# Fitting a nanobody to a GxxExxY protein

A phenylalanine on one strand of the target, a bacterial GxxExxY protein, marks a site where leucines and valines lie alongside charged side chains. The binder is a nanobody, with recognition loops CDR1, CDR2 and CDR3. All structures and outcomes here are computed, not measured.

Target sequence: MLESVYEEALAWELSEAGLRVERQKAVPILYKENVLATPLKLDLLLNGLVIVECKATSKYNDIFAAQCLTYLRLINLKLGIVVNFGERMVKDGFHRVVNGL

Starting nanobody: QVQLVETGGGLVQAGGSLRLSCATSGFTDNAFTEGWYRQAPGKERELVASIIMGEIINYADSVKGRFTISRDNAKNTISLEMNSLKPDDTAVYYCNIFWPFYKGGNNWGQGTQVTVSS

Structure prediction before any mutation:
């Protein structure tokens, strides 16, 4: 059960819904006006605004939200979604992460 | 069953305003996206405005600053306030609720005609 297969299927569904979907999107990290050597790699970026991070684990771990929040702060975005394809019900695998800044 | 009912379309002169409303029923979960699309004759359906997971509002470039999307959770209504209307805004406007992999994905209303005359 490959995480990349679920990610591709999700990207297709979101694109069919009319969203602009960029897969495996490298985003430069700007720190104090310097571009850091290693870019942030996002599983999906929707409309340039929403991060989606895909997981395929037996259960959701709160560290996923903390990592996603760090990404949001690094690139100054408000909303991320952690999608765990290992959940029993599809709707239960979508976890909203909000950067309250 | 998910049901979406659009109201508020009509004929308006350029520069005018309209408010579209979409009553939603049969869907109790938060949608992944909810929003408004439009289709002009001979063109493909295009996104006008969307709300992603209740947080991020996205507008097509052609409507930014003129249109406002909102959601009233108490009334289960998705609204589109359209100001400074142009003839190019003439289209059938559709309400949409989307959840990937669940409940058939896209759920569309019947559409409401908006016609902007010069």

Numbering runs sequentially along each chain, without an antibody scheme. Every substitution is in the binder, and each candidate is compared with the parent, the best design up to that point.

## 1. What happens with D29S + F32W + I56F?

In CDR1, D29 grazes target K91, while F32 rests against target L14, L46, I81 and F94. In CDR2, I56 meets target L49, V50, K78 and L79.

The result is a large predicted loss, with no reliable placement of the binder. The bigger rings may crowd their hydrophobic surroundings, but no single substitution can be blamed.

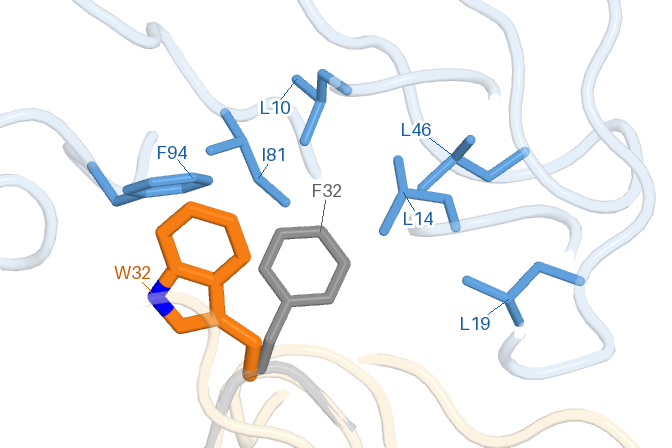
F32W is overlaid on the parent's pose near target L14, L46, I81 and F94, with the old side chain gray, the new one orange and target residues blue. Here and below, any dashes link polar atoms that lie close in one sampled model; a bond that most other predictions lack is treated as absent in the text.

## 2. How does F101L fare?

F101, in CDR3, lies against target A9, L10, E13 and V90.

This candidate comes out ahead in the prediction and becomes the parent. Leucine keeps A9, L10 and E13, trades V90 for target F85, and hydrogen-bonds to E13 through its backbone. Binder Y37, L47 and N58 add contacts with target A17, G18 and N47, respectively. A smaller hydrophobic side chain may let the nanobody settle closer.

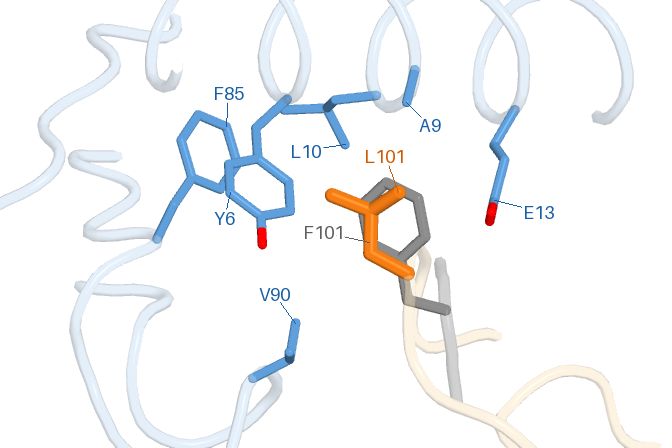
F101L is shown with target A9, L10, E13, F85 and V90.

## 3. What comes of F32L + S50I + F98W?

Binder F32 occupies the patch around target F94, S50 in CDR2 brushes target L19, and F98 in CDR3 covers target E13 and A17.

Predicted binding is far weaker, and no dependable pose emerges. Leucine may underfill the space at 32, or the larger residues at 50 and 98 may obstruct the fit.

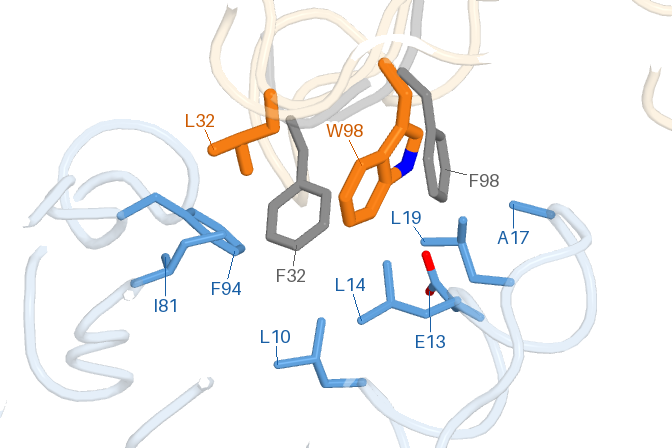
F32L and F98W are overlaid on the parent's pose near target E13, L14, A17, I81 and F94.

## 4. What about S50Y + I52S + W99D?

Binder S50 skims target L19, I52 sits against target L19 and V50, and W99 leans on target K91.

The candidate falls far behind in the prediction, with its docking uncertain. Aspartate could in principle pair with K91, but losing the nonpolar surfaces of I52 and W99 while adding bulk at 50 may cost more.

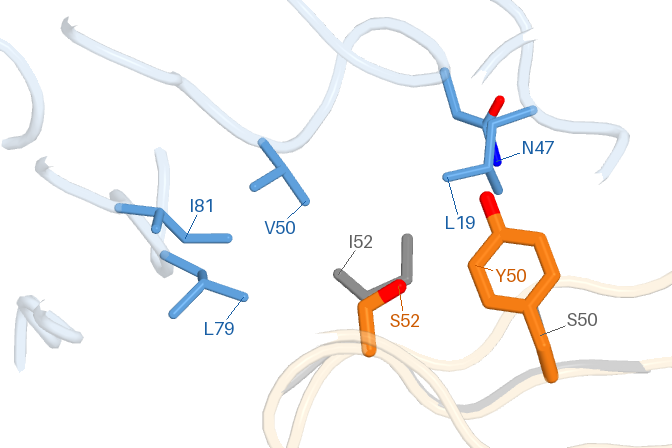
I52S and S50Y are overlaid on the parent's pose near target L19, N47 and V50.

## 5. Where does T33Q + P100E + L101W lead?

T33, in CDR1, just reaches target L19. In CDR3, P100 nestles against target L10, E13, L14 and F94, and L101 meets target A9, L10, E13 and F85.

There is a predicted loss, and the pose shifts. Q33 grazes target A17, E100 moves to target V90, and W101 reaches target Y6 but loses the backbone bond to E13. Binder F32 leaves target L46 and I81. Replacing a rigid, nonpolar proline with a charge, beside a bulkier residue, plausibly unseats the loop.

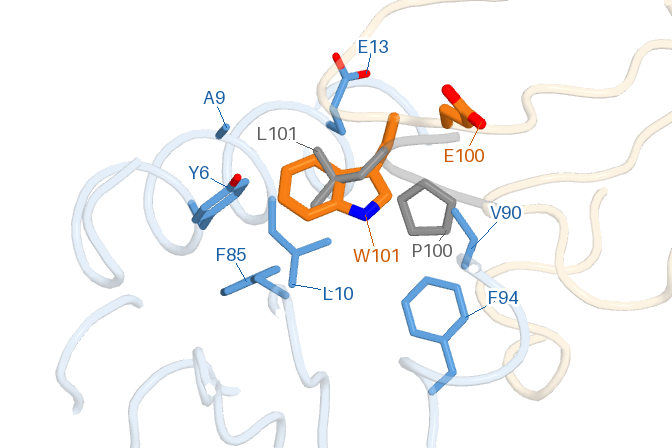
L101W and P100E appear with target Y6, L10, E13, V90 and F94.

## 6. What does F32Y do alone?

Binder F32 is surrounded by target L14, L46, I81 and F94, and tyrosine adds only a hydroxyl.

The predicted loss is large, leaving no trustworthy pose. The hydroxyl probably finds neither room nor a hydrogen-bond partner there. A snug nonpolar pocket would also fit the results of the candidates carrying tryptophan or leucine at 32.

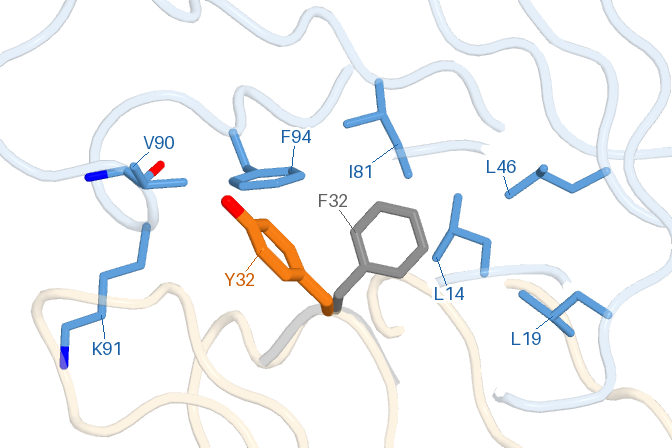
F32Y is overlaid on the parent's pose among target L14, L46, I81 and F94.

## 7. How does I56V + F98L + Y102E compare?

Binder I56 touches target L49, V50, K78 and L79, and F98 covers target E13 and A17. Y102, in CDR3, has no stable partner in this parent.

Predicted binding is stronger, so all three are carried forward. V56 keeps its hydrophobic neighbors but leaves K78, and L98 makes only light contact. E102 hydrogen-bonds to the backbone of target V90 and lies against target K91, whose positive charge should suit it. That may explain the gain, though none of the three is tested alone.

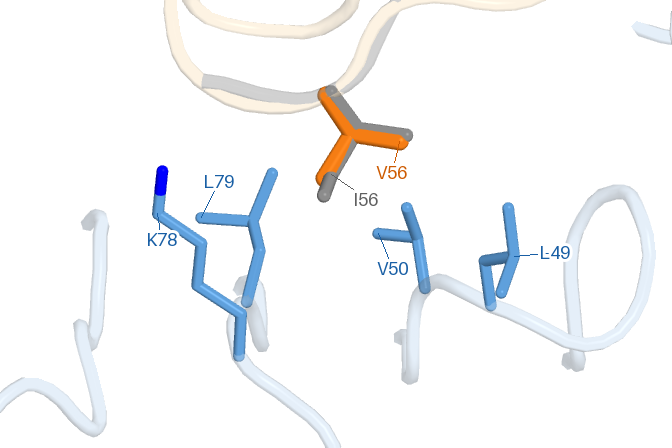
I56V is shown beside target L49, V50, K78 and L79.

## 8. What follows from N58T + L98V + L101F?

N58, in CDR2, hydrogen-bonds to target N47, and binder L98 brushes target E13, L14 and A17. Binder L101 contacts target A9, L10, F85 and V90, with its backbone bonded to E13.

This one comes out far behind in the prediction. T58 keeps its hydrogen bond and adds target L49, V98 rests on A17, and F101 retains leucine's partners. However, binder E102 loses its bond to V90, and P100 leaves L14. CDR3 may be displaced, though these contacts hardly explain so large a drop.

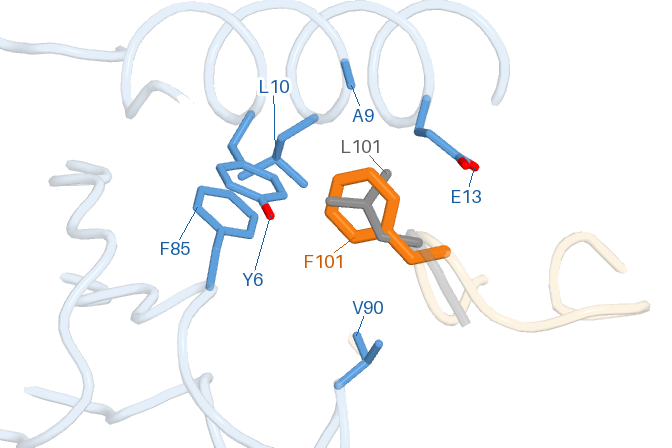
L101F appears with target A9, L10, E13, F85 and V90.

## 9. What is the effect of L101R?

Binder L101 sits among target A9, L10, F85 and V90, close to the acidic E13.

Predicted binding is much weaker, and the complex has no reliable arrangement. Although arginine might pair with E13, its long, charged side chain probably suits this mostly nonpolar spot poorly.

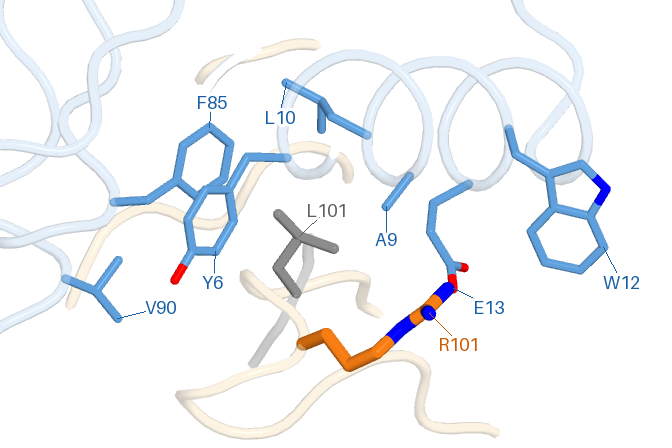
L101R is shown with target A9, L10, W12, E13, F85 and V90.

## 10. What does T33I bring?

Binder T33 makes only glancing contact with target L19.

The prediction is essentially unchanged, and the parent stays. Isoleucine sits more fully on L19, and binder W99 picks up target F94. Meanwhile, binder N58 loses its bond to target N47 and E102 its packing against target K91, so the changes may cancel.

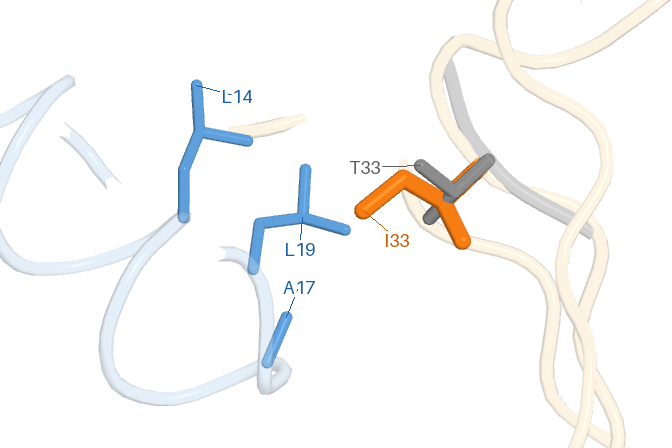
T33I appears beside target L14, A17 and L19.

## 11. How does N58L turn out?

The amide of binder N58 hydrogen-bonds to N47 in a target loop.

A predicted gain makes this the new parent. Leucine gives up the bond and lies against N47, while binder N30, in CDR1, gains a hydrogen bond to the backbone of target K91. The old bond may have been worth little, since water competes for such groups, and leucine may seat the binder better.

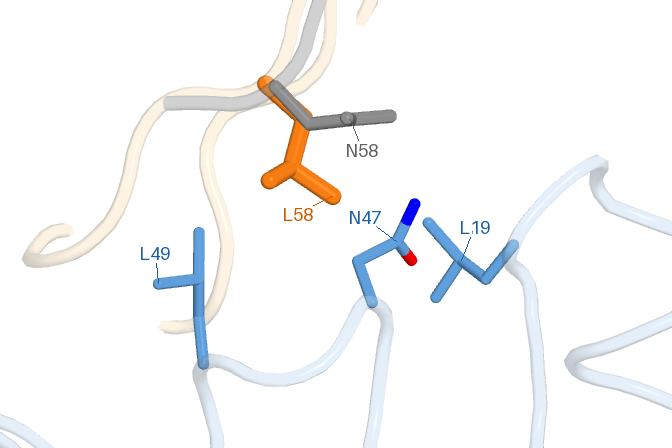
N58L is shown with target L19, N47 and L49.

## 12. What happens with N30I + V56S + L101K?

Binder N30 hydrogen-bonds to the backbone of target K91 and F94. Binder V56 meets target L49, V50 and L79, and L101 occupies the patch around target L10 and F85.

A large predicted loss follows, with no clear pose. Each substitution could contribute: isoleucine has no side-chain hydrogen-bonding group, serine offers little nonpolar surface, and lysine brings a charge to 101, as arginine does.

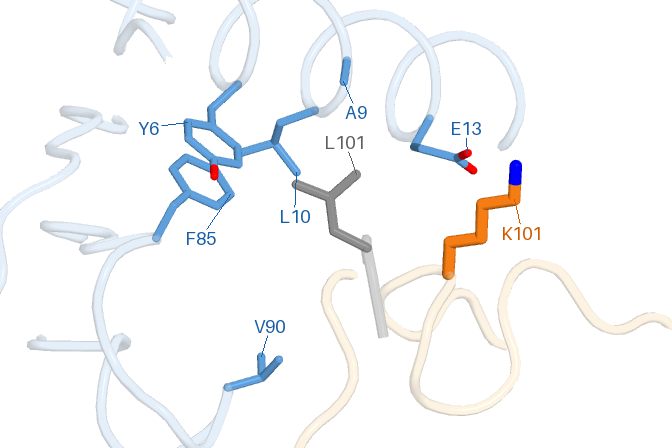
L101K appears among target A9, L10, E13, F85 and V90.

## 13. What comes of L58N + W99Y + L101F?

Binder L58 rests on target N47, W99 on target K91, and L101 on target A9, L10, F85 and V90.

The prediction puts this candidate far behind. N58 regains its bond to N47 and F101 adds target F94, but Y99 finds no lasting partner, and binder N30 loses its bond to K91. Two of the substitutions reverse earlier predicted gains, so the cost of tyrosine itself is unclear.

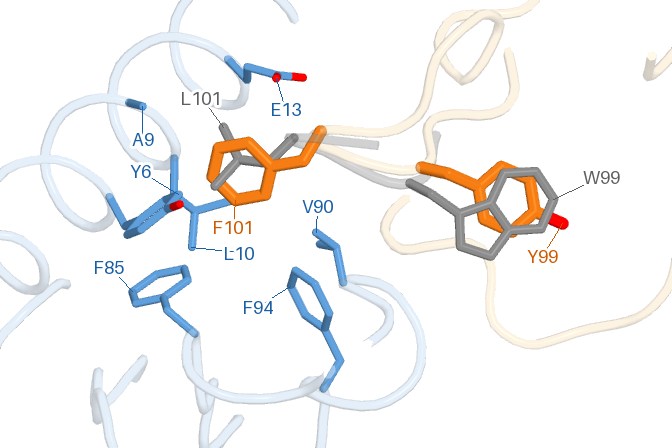
L101F and W99Y are shown with target L10, E13, F85, V90 and F94.

## 14. How does T28I + V56A + L101F fare?

T28, in CDR1, has no consistent target contact. Binder V56 lies on target L49, V50 and L79, and L101 on the patch around target L10 and F85.

Predicted binding is weaker. I28 also lacks a partner, F101 keeps leucine's contacts, and A56 only skims V50 and L79. Binder I52 leaves L79, and E55 loses its salt bridge to target R96. Alanine may be too small to support CDR2, though phenylalanine could share the blame.

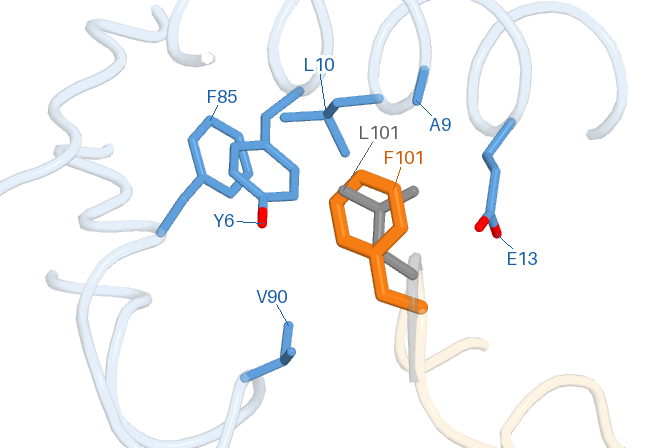
L101F appears beside target A9, L10, E13, F85 and V90.

## 15. What about L58Y?

Binder L58 lies against target N47.

The candidate comes out behind in the prediction. Tyrosine still touches N47, but binder N30 and E102 lose their bonds to the backbone of target K91 and V90, respectively, and binder I52 leaves target L19. The larger ring may nudge the whole nanobody out of position.

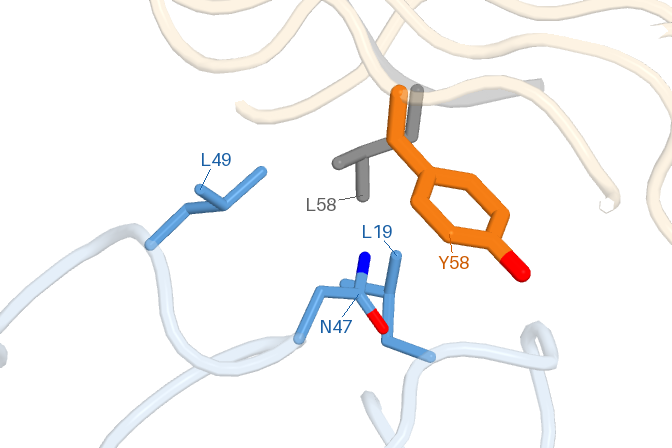
L58Y is shown near target L19, N47 and L49.

## 16. What does E55W do?

E55, in CDR2, lies against target L79, R96 and V98 and forms a salt bridge with R96.

The outcome is a large predicted loss. Tryptophan keeps L79 and V98 but loses R96, and binder N30 no longer bonds to target K91. Nonpolar bulk apparently cannot replace the charge pair.

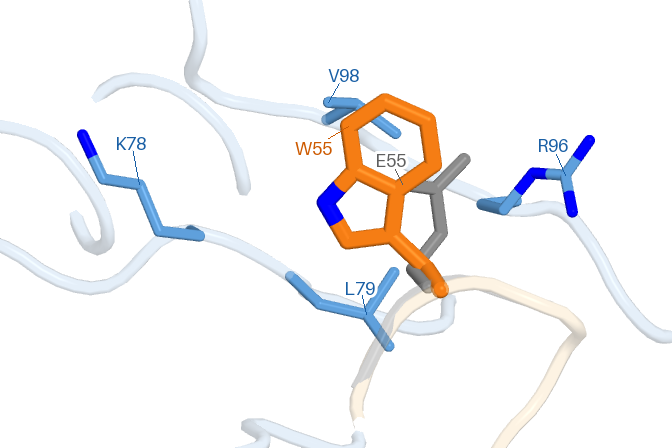
E55W appears with target K78, L79, R96 and V98.

## What does this target want from a binder?

The best design is candidate 11, which carries I56V + N58L + F98L + F101L + Y102E. Its modelled interface is confident, and its predicted binding is far stronger than that of the starting nanobody.

Final nanobody: QVQLVETGGGLVQAGGSLRLSCATSGFTDNAFTEGWYRQAPGKERELVASIIMGEVILYADSVKGRFTISRDNAKNTISLEMNSLKPDDTAVYYCNILWPLEKGGNNWGQGTQVTVSS

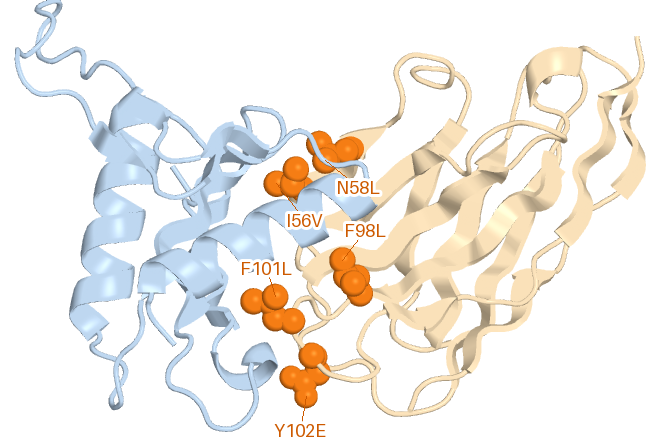
The final complex shows the target in pale blue and the binder in pale orange, with side chains that differ from the start as orange spheres.

The predictions favor a close-fitting hydrophobic center: phenylalanine at binder 32 against target L14, L46, I81 and F94, and leucine at binder 101 against target A9, L10, F85 and V90. Leucine is also preferred at binder 58, beside target N47. Binder I52 and V56 cover the target strands at V50 and L79, P100 sits between target L10 and F94, and W99 leans on target K91, although these positions are changed only in combinations.

Around that center, the predictions favor polar groups with specific partners, most clearly glutamate at binder 55 for target R96. The best design also bonds binder N30 and E102 to the target backbone around K91, and the backbone of binder M53 to target R96.

They argue against a hydroxyl on the ring at 32, a positive charge at 101, aromatic bulk at 58 or 101, and trading the acid at 55 for a large hydrophobic side chain.